Scientist: The target is a bacterial protein containing a glycosyl-hydrolase 97 C-terminal oligomerisation domain, and the binder is an antibody Fv.

Target: MPGSEIGEFAAYARRKGDTWFLTVMCGPQAKTIRVPLSFLGDGQYKAVLVRDKAGDDAAVEIEHVTHQRSDTLTMELRAGGGFLGRFSRPQ

Starting design: VH: EVQLLESGGGLEQPGGSLRLSCVVSGFTFSSADMNWVRQAPGKGLEWVAIIYYIFNTSYHADSVKGRFTISRDDSKNTLFLQMNNLRAEDTAVYYCTTLLQLGLDIIRFFWGQGTLVTVSS VL: DIVMTQSPLSLPVSPGEPASISCRSTQSLLVNNRNFLDWYLQKPGQSPQLLIYLASKRASGVPDRFSGSGSGTYFTLKISRVEAEDFGVYYCVQHLNTPYTFGQGTKLEIK

Predicted structure:
Amino acid sequence: MPGSEIGEFAAYARRKGDTWFLTVMCGPQAKTIRVPLSFLGDGQYKAVLVRDKAGDDAAVEIEHVTHQRSDTLTMELRAGGGFLGRFSRPQ
Amino acid sequence: EVQLLESGGGLEQPGGSLRLSCVVSGFTFSSADMNWVRQAPGKGLEWVAIIYYIFNTSYHADSVKGRFTISRDDSKNTLFLQMNNLRAEDTAVYYCTTLLQLGLDIIRFFWGQGTLVTVSS
Amino acid sequence: DIVMTQSPLSLPVSPGEPASISCRSTQSLLVNNRNFLDWYLQKPGQSPQLLIYLASKRASGVPDRFSGSGSGTYFTLKISRVEAEDFGVYYCVQHLNTPYTFGQGTKLEIK
Repeated sequence: MPGSEIGEFAAYARRKGDTWFLTVMCGPQAKTIRVPLSFLGDGQYKAVLVRDKAGDDAAVEIEHVTHQRSDTLTMELRAGGGFLGRFSRPQ
Repeated sequence: EVQLLESGGGLEQPGGSLRLSCVVSGFTFSSADMNWVRQAPGKGLEWVAIIYYIFNTSYHADSVKGRFTISRDDSKNTLFLQMNNLRAEDTAVYYCTTLLQLGLDIIRFFWGQGTLVTVSS
Repeated sequence: DIVMTQSPLSLPVSPGEPASISCRSTQSLLVNNRNFLDWYLQKPGQSPQLLIYLASKRASGVPDRFSGSGSGTYFTLKISRVEAEDFGVYYCVQHLNTPYTFGQGTKLEIK
């Protein structure tokens, strides 16, 4: 299972069956990062993305979208914030 | 101060090879995504390739896929572009670029001076 | 890929006149109230030079006659009074998603 941990944030991808989970946790400094989805297999995935909501430190935004391994996600992470993505095959 | 210094351009024949280098300073190279962008004479800017530091991932434009390979050596603060099977349409100035975040308020590209690659018989 | 389309591709202007250049993207560039769109000027023989970042913010040293506006999928660069040093090719670029993509360029040229 691929993963990485870099200084001021940690990014990790893990697979359970045909489903991938991407978790990003931000340290004490807010950061904009770009995360390639190269851990995905070939083809399309249904994605449920949970992001920090601008202007409300306690809120998140949830997005339902399609992604593939060639995509890259831009994440604006607030201090102590995070990102979660669940990537599954279409039924 | 951010600096990007390209080298390795020159004249080559179709089917030949060149290796471009870009030595950087003024930022943490190992935590930066790096790009090559090219501009053919009298034409616009065209993205060529990117290498991410996260998940050890690189992507190439379709026009160069299978012929060019982006790579990096973090110990030398150096980005590379290996260019194989060169074609006349690869003739361009090649720029090393990076998108950097300078605090919360500034996210911008930084560019090198470019290195000219000429491919002709 | 996000396609960036500039209009016009050629803009003849006399010095002292205003100029306006538009840039359209096939996807929204807005995330958390920021638009991931920059404007560059490239003068002959030079690397692109940053004018406007995040759609509307002037880079350091850029005169206030340059302004950027717009959000989402449509963006405008305006020059209130064109000066001699403003002639060249203007590019918009999106940096929300890779591959990062450029407009085709707008050549601002003397009428």

How does it sit?

Colleague: Structures and outcomes here all come from a model, with nothing measured. Numbering runs sequentially along each chain. In CDR-H2, VH I54 and F55 cover a hydrophobic patch including target F9, A11, L22, V35 and P36. CDR-H3 meets the strand carrying target T32 and R34. The VL loops reach that strand and target T74 and E76, with VL R34 forming a salt bridge to E76.

Scientist: How does a candidate with VH L99W and I107Q bind compared with the start?

Colleague: More tightly, the model predicts, so it becomes the parent sequence. In CDR-H3, VH L99 rests against target R34, while tryptophan covers both R34 and T32. VH Q107 gives up isoleucine's contact with T32. The broad ring plausibly suits this strand, but neither mutation is tested alone.

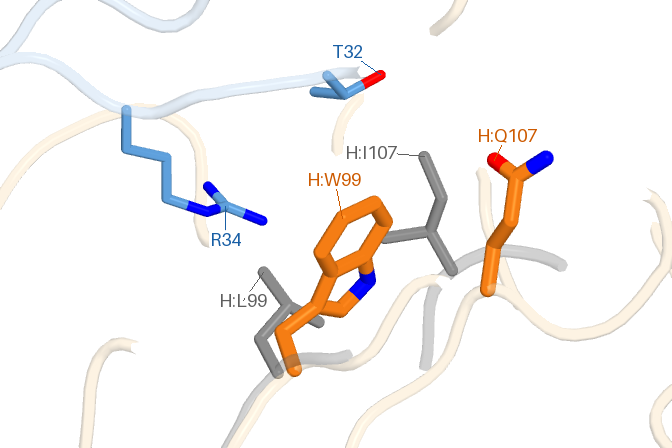
VH L99W and I107Q beside target T32 and R34, with old side chains gray, new ones orange and target residues blue. Throughout, dashed lines are the polar contacts of just the one model drawn; the text goes by what most predictions agree on, which may be fewer bonds.

Scientist: Where does VH F55V with Q101D rank against the parent sequence?

Colleague: Far below it in predicted binding. VH F55 reaches target A11, L22, V35, P36 and F39; valine touches just M1 and P36. VH D101 keeps glutamine's hydrogen bond to the target T32 backbone but loses its packing on K31 and T32. I suspect the uncovered hydrophobic patch, though either mutation could contribute.

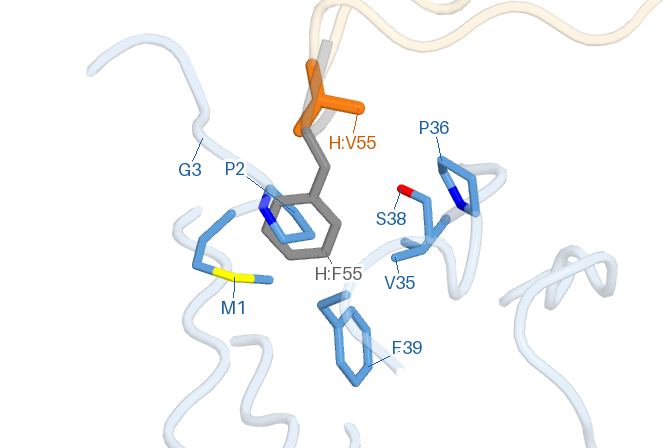
VH F55V with target residues including M1, V35, P36 and F39.

Scientist: Does VH I54R with VL N97T bind more or less avidly?

Colleague: Less avidly, by prediction. Arginine leaves isoleucine's contacts with target I33, V35 and P36 for hydrogen bonds near the target's N-terminus and a salt bridge with E8. VL T97 keeps asparagine's bond to the target T72 backbone. The new polar contacts may not repay the lost hydrophobic packing.

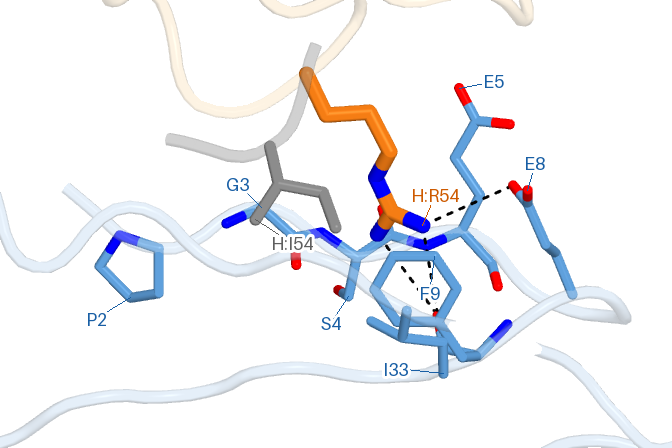
VH I54R with target residues including G3, E8, F9 and I33.

Scientist: Say we make VH F55G alone. Gain, loss or no real change?

Colleague: A large predicted loss. Glycine has no side chain to fill the space among target A11, L22, V35 and F39, and makes no lasting contact. Together with the valine candidate, this suggests the patch needs a large hydrophobic group.

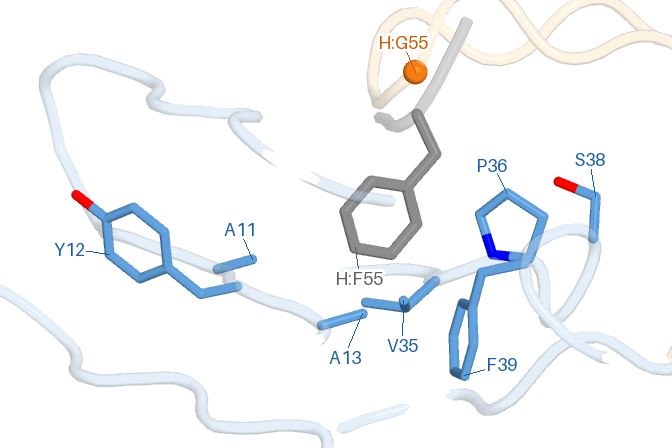
VH F55G with target residues including A11, V35, P36 and F39.

Scientist: Choose a label for VL N32A with L96I: beneficial, detrimental or neutral.

Colleague: Beneficial in the model, and this becomes the parent sequence. VL A32, in CDR-L1, lies against target E76 as asparagine does. VL I96 keeps the backbone hydrogen bond to target T74 but loses leucine's packing there. Nearby, VL V31 gains contact with target T74 and E76. The loop may settle better, but the contacts give no clear explanation.

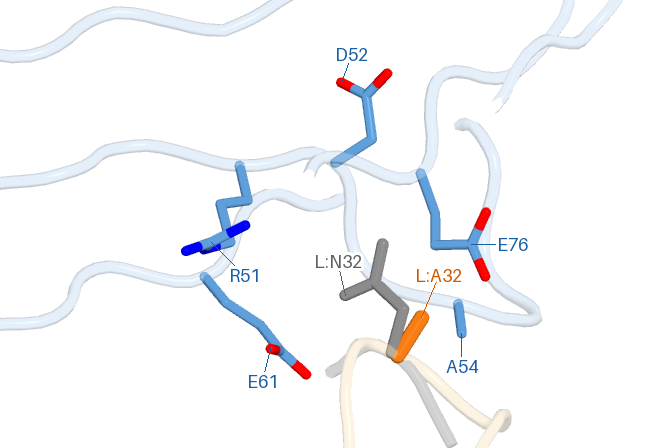
VL N32A with target residues including A54 and E76.

Scientist: How would you rate VL F36H with T98Y?

Colleague: Very harmful to predicted binding. Histidine gains a hydrogen bond to target E76 and still touches T74, but loses phenylalanine's packing on T32. In CDR-L3, VL T98 hydrogen-bonds to target T72, whereas tyrosine only grazes S70 and T72. Either lost contact could matter.

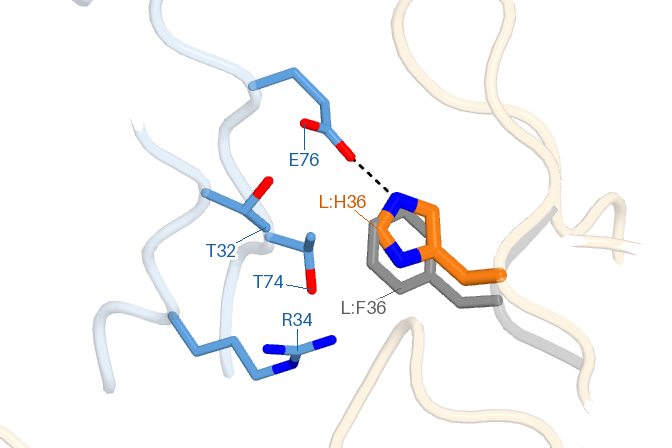
VL F36H with target T32, R34, T74 and E76.

Scientist: How does VH Y52H compare with the parent sequence?

Colleague: It is expected to bind more tightly, and is carried forward. Histidine keeps tyrosine's packing on target P36 and T72 and the hydrogen bond to T72, dropping the contact with R34. Meanwhile VL N97 gains a hydrogen bond to target D71, and VL F36 reaches target R34. Perhaps the smaller ring does the same job while letting its neighbours fit better.

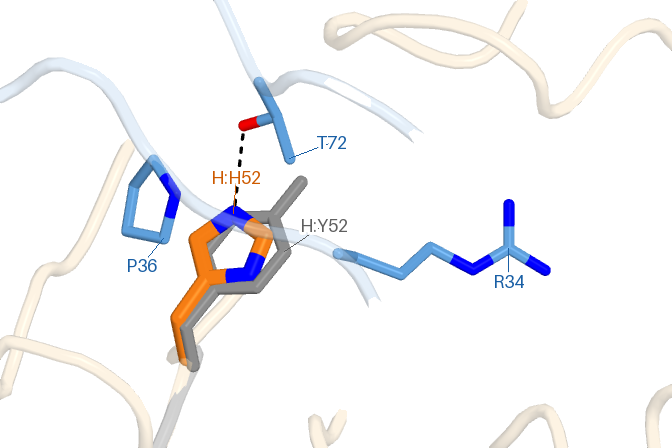
VH Y52H with target R34, P36 and T72.

Scientist: Where would you rank VL H95Y with Y100L?

Colleague: Below the parent sequence in predicted binding. VL H95 hydrogen-bonds to target R34 through both backbone and side chain; tyrosine keeps only the backbone bond. VL Y100 brushes that arginine, and leucine has no stable contact. Bonds to target D71 and T72 disappear elsewhere, so the pair may disturb a wider polar network.

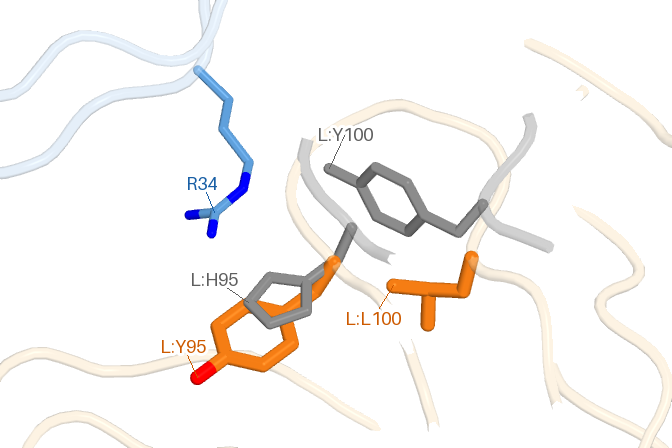
VL H95Y and Y100L beside target R34.

Scientist: Is binding more or less avid with VH D33T?

Colleague: Much less avid by prediction, though the model cannot place this candidate reliably, so its contacts are unknown. VH D33, in CDR-H1, only skims target R34. Its negative charge may complement that arginine or support the surrounding loops, but that is conjecture.

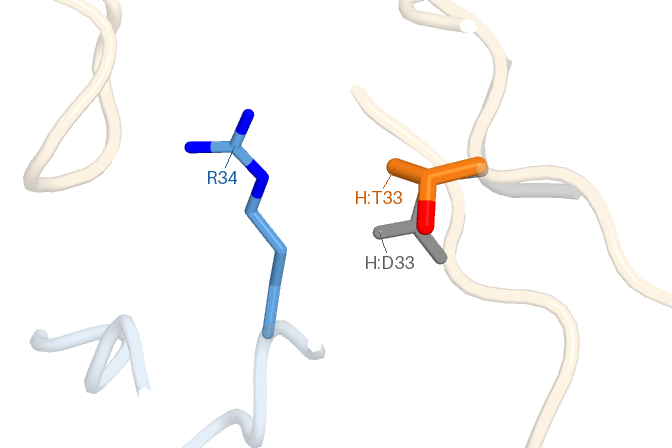
VH D33T near target R34, with the variant laid onto the parent sequence's pose.

Scientist: Suppose we introduce VL V31D and R34H. Gain, loss or little change?

Colleague: A large computed loss. Aspartate trades valine's packing on target E76 for a hydrogen bond to T74. Histidine loses arginine's salt bridge to target E76 and its bond to T32, and the binder shifts position. Removing a positive charge and adding a negative one near a glutamate is probably unfavorable, though the two effects cannot be separated.

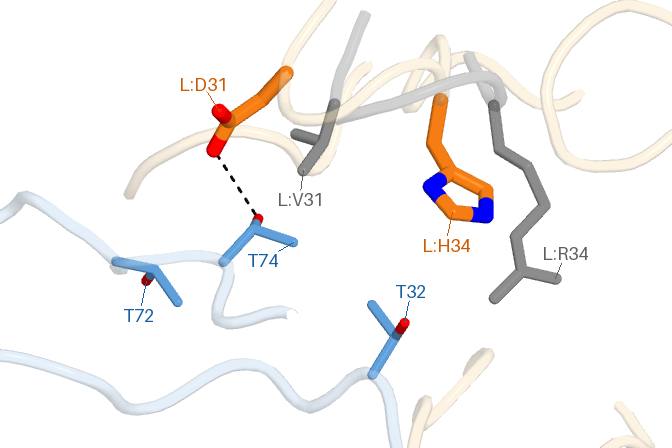
VL V31D and R34H with target T32, T72 and T74, the old binder laid onto the new pose.

Scientist: Which label fits VL T98R?

Colleague: Detrimental, according to the prediction. Arginine keeps threonine's hydrogen bond to the target S70 backbone and still lies against T72, but no longer bonds to it. The short hydroxyl side chain seems better placed for that than a long, charged one.

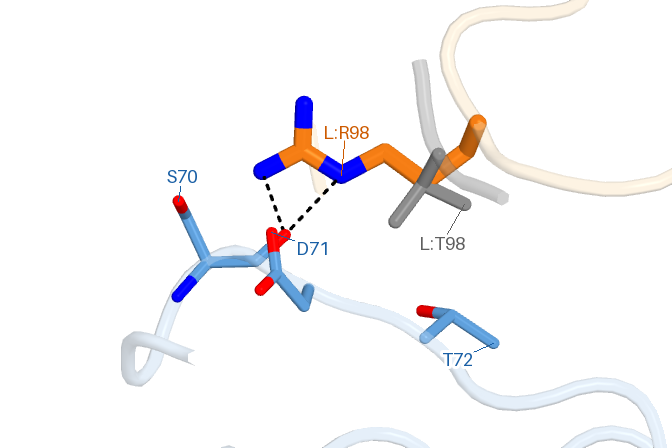
VL T98R with target S70, D71 and T72.

Scientist: What is your rating for VH I54W?

Colleague: Most likely harmful to modelled binding. Tryptophan keeps target F9, V35 and P36, loses I33, and spreads onto P2, G3 and A11. However, VH F55 loses target A11 and L22, and VH Y53 loses F9. The arginine candidate also breaks those L22 and F9 contacts, so a large residue here may displace its neighbours.

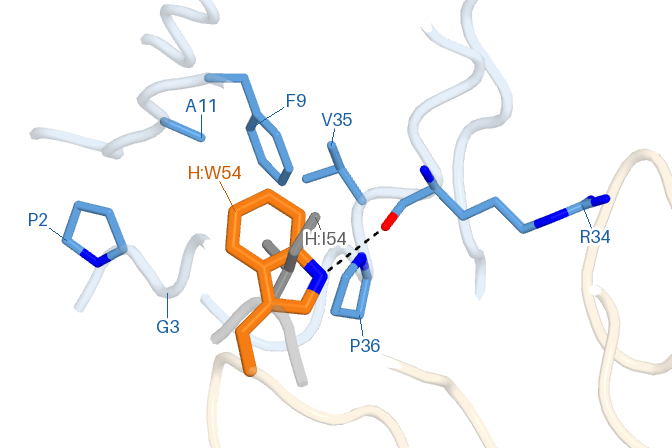
VH I54W with target residues including F9, A11, V35 and P36.

Scientist: How does VL T98L bind relative to the parent sequence?

Colleague: Far more weakly, the model says. Leucine stays beside target S70, with a bond between backbones, but loses threonine's hydrogen bond and packing at T72. The binder moves, and VH H52 also leaves target T72. Tyrosine, arginine and leucine all lack threonine's bond to that side chain, which suggests it helps anchor the interface.

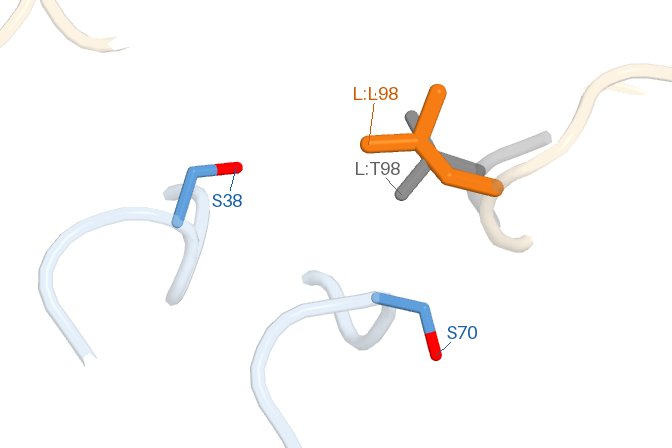
VL T98L with target S38 and S70, the old binder laid onto the new pose.

Scientist: How should VH Q101Y with VL F36W be ranked?

Colleague: Far below the parent sequence in computed binding. Tyrosine gains a hydrogen bond to target R34 but forfeits glutamine's bonds to T32. Tryptophan keeps phenylalanine's contacts with target T32 and T74 while losing R34 and E76. VH H52 again loses target T72. Two enlarged side chains may crowd this strand, though I cannot single out either.

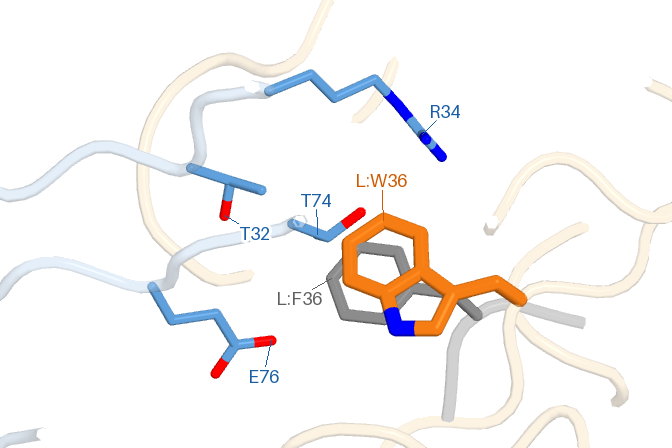
VL F36W with target T32, R34, T74 and E76.

Scientist: Does VH Y53F bind more or less avidly?

Colleague: About equally, by prediction, so the parent sequence stays. Both rings lie against target F9, suggesting that the tyrosine hydroxyl adds little.

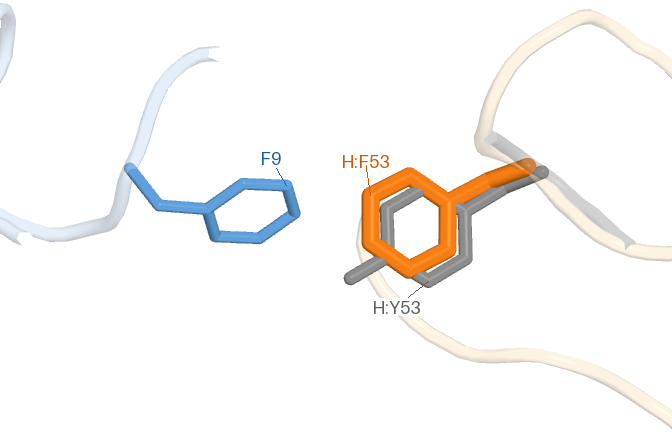
VH Y53F beside target F9.

Scientist: Which design comes out best overall?

Colleague: The one carrying VH Y52H, L99W and I107Q with VL N32A and L96I. Its predicted binding is far better than the start's, and the model is confident about its interface.

Final design: VH: EVQLLESGGGLEQPGGSLRLSCVVSGFTFSSADMNWVRQAPGKGLEWVAIIHYIFNTSYHADSVKGRFTISRDDSKNTLFLQMNNLRAEDTAVYYCTTWLQLGLDIQRFFWGQGTLVTVSS VL: DIVMTQSPLSLPVSPGEPASISCRSTQSLLVANRNFLDWYLQKPGQSPQLLIYLASKRASGVPDRFSGSGSGTYFTLKISRVEAEDFGVYYCVQHINTPYTFGQGTKLEIK

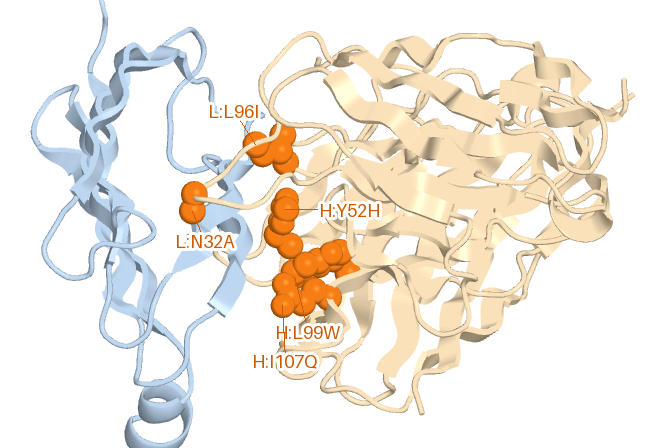
The whole final complex, with the target pale blue, the binder pale orange and side chains that differ from the start as orange spheres.

Scientist: What does this target want from a binder?

Colleague: At its hydrophobic patch, the predictions favor a large nonpolar ring at VH 55, a compact isoleucine at VH 54, and either tyrosine or phenylalanine at VH 53. Around target S70 to T72, they favor modest-sized hydrogen-bonding residues, especially VH H52 and VL T98. They also favor keeping VH D33 near target R34.

With less certainty, because these positions change only in pairs, they favor VH W99 and Q101 with VL F36 and H95 along the target T32 to R34 strand, and positively charged VL R34 opposite target E76. They weigh against shrinking VH F55, enlarging VH I54, replacing the VL T98 hydroxyl, or making CDR-L1 more negative near target E76. Extra contacts do not seem to pay when they cost existing ones.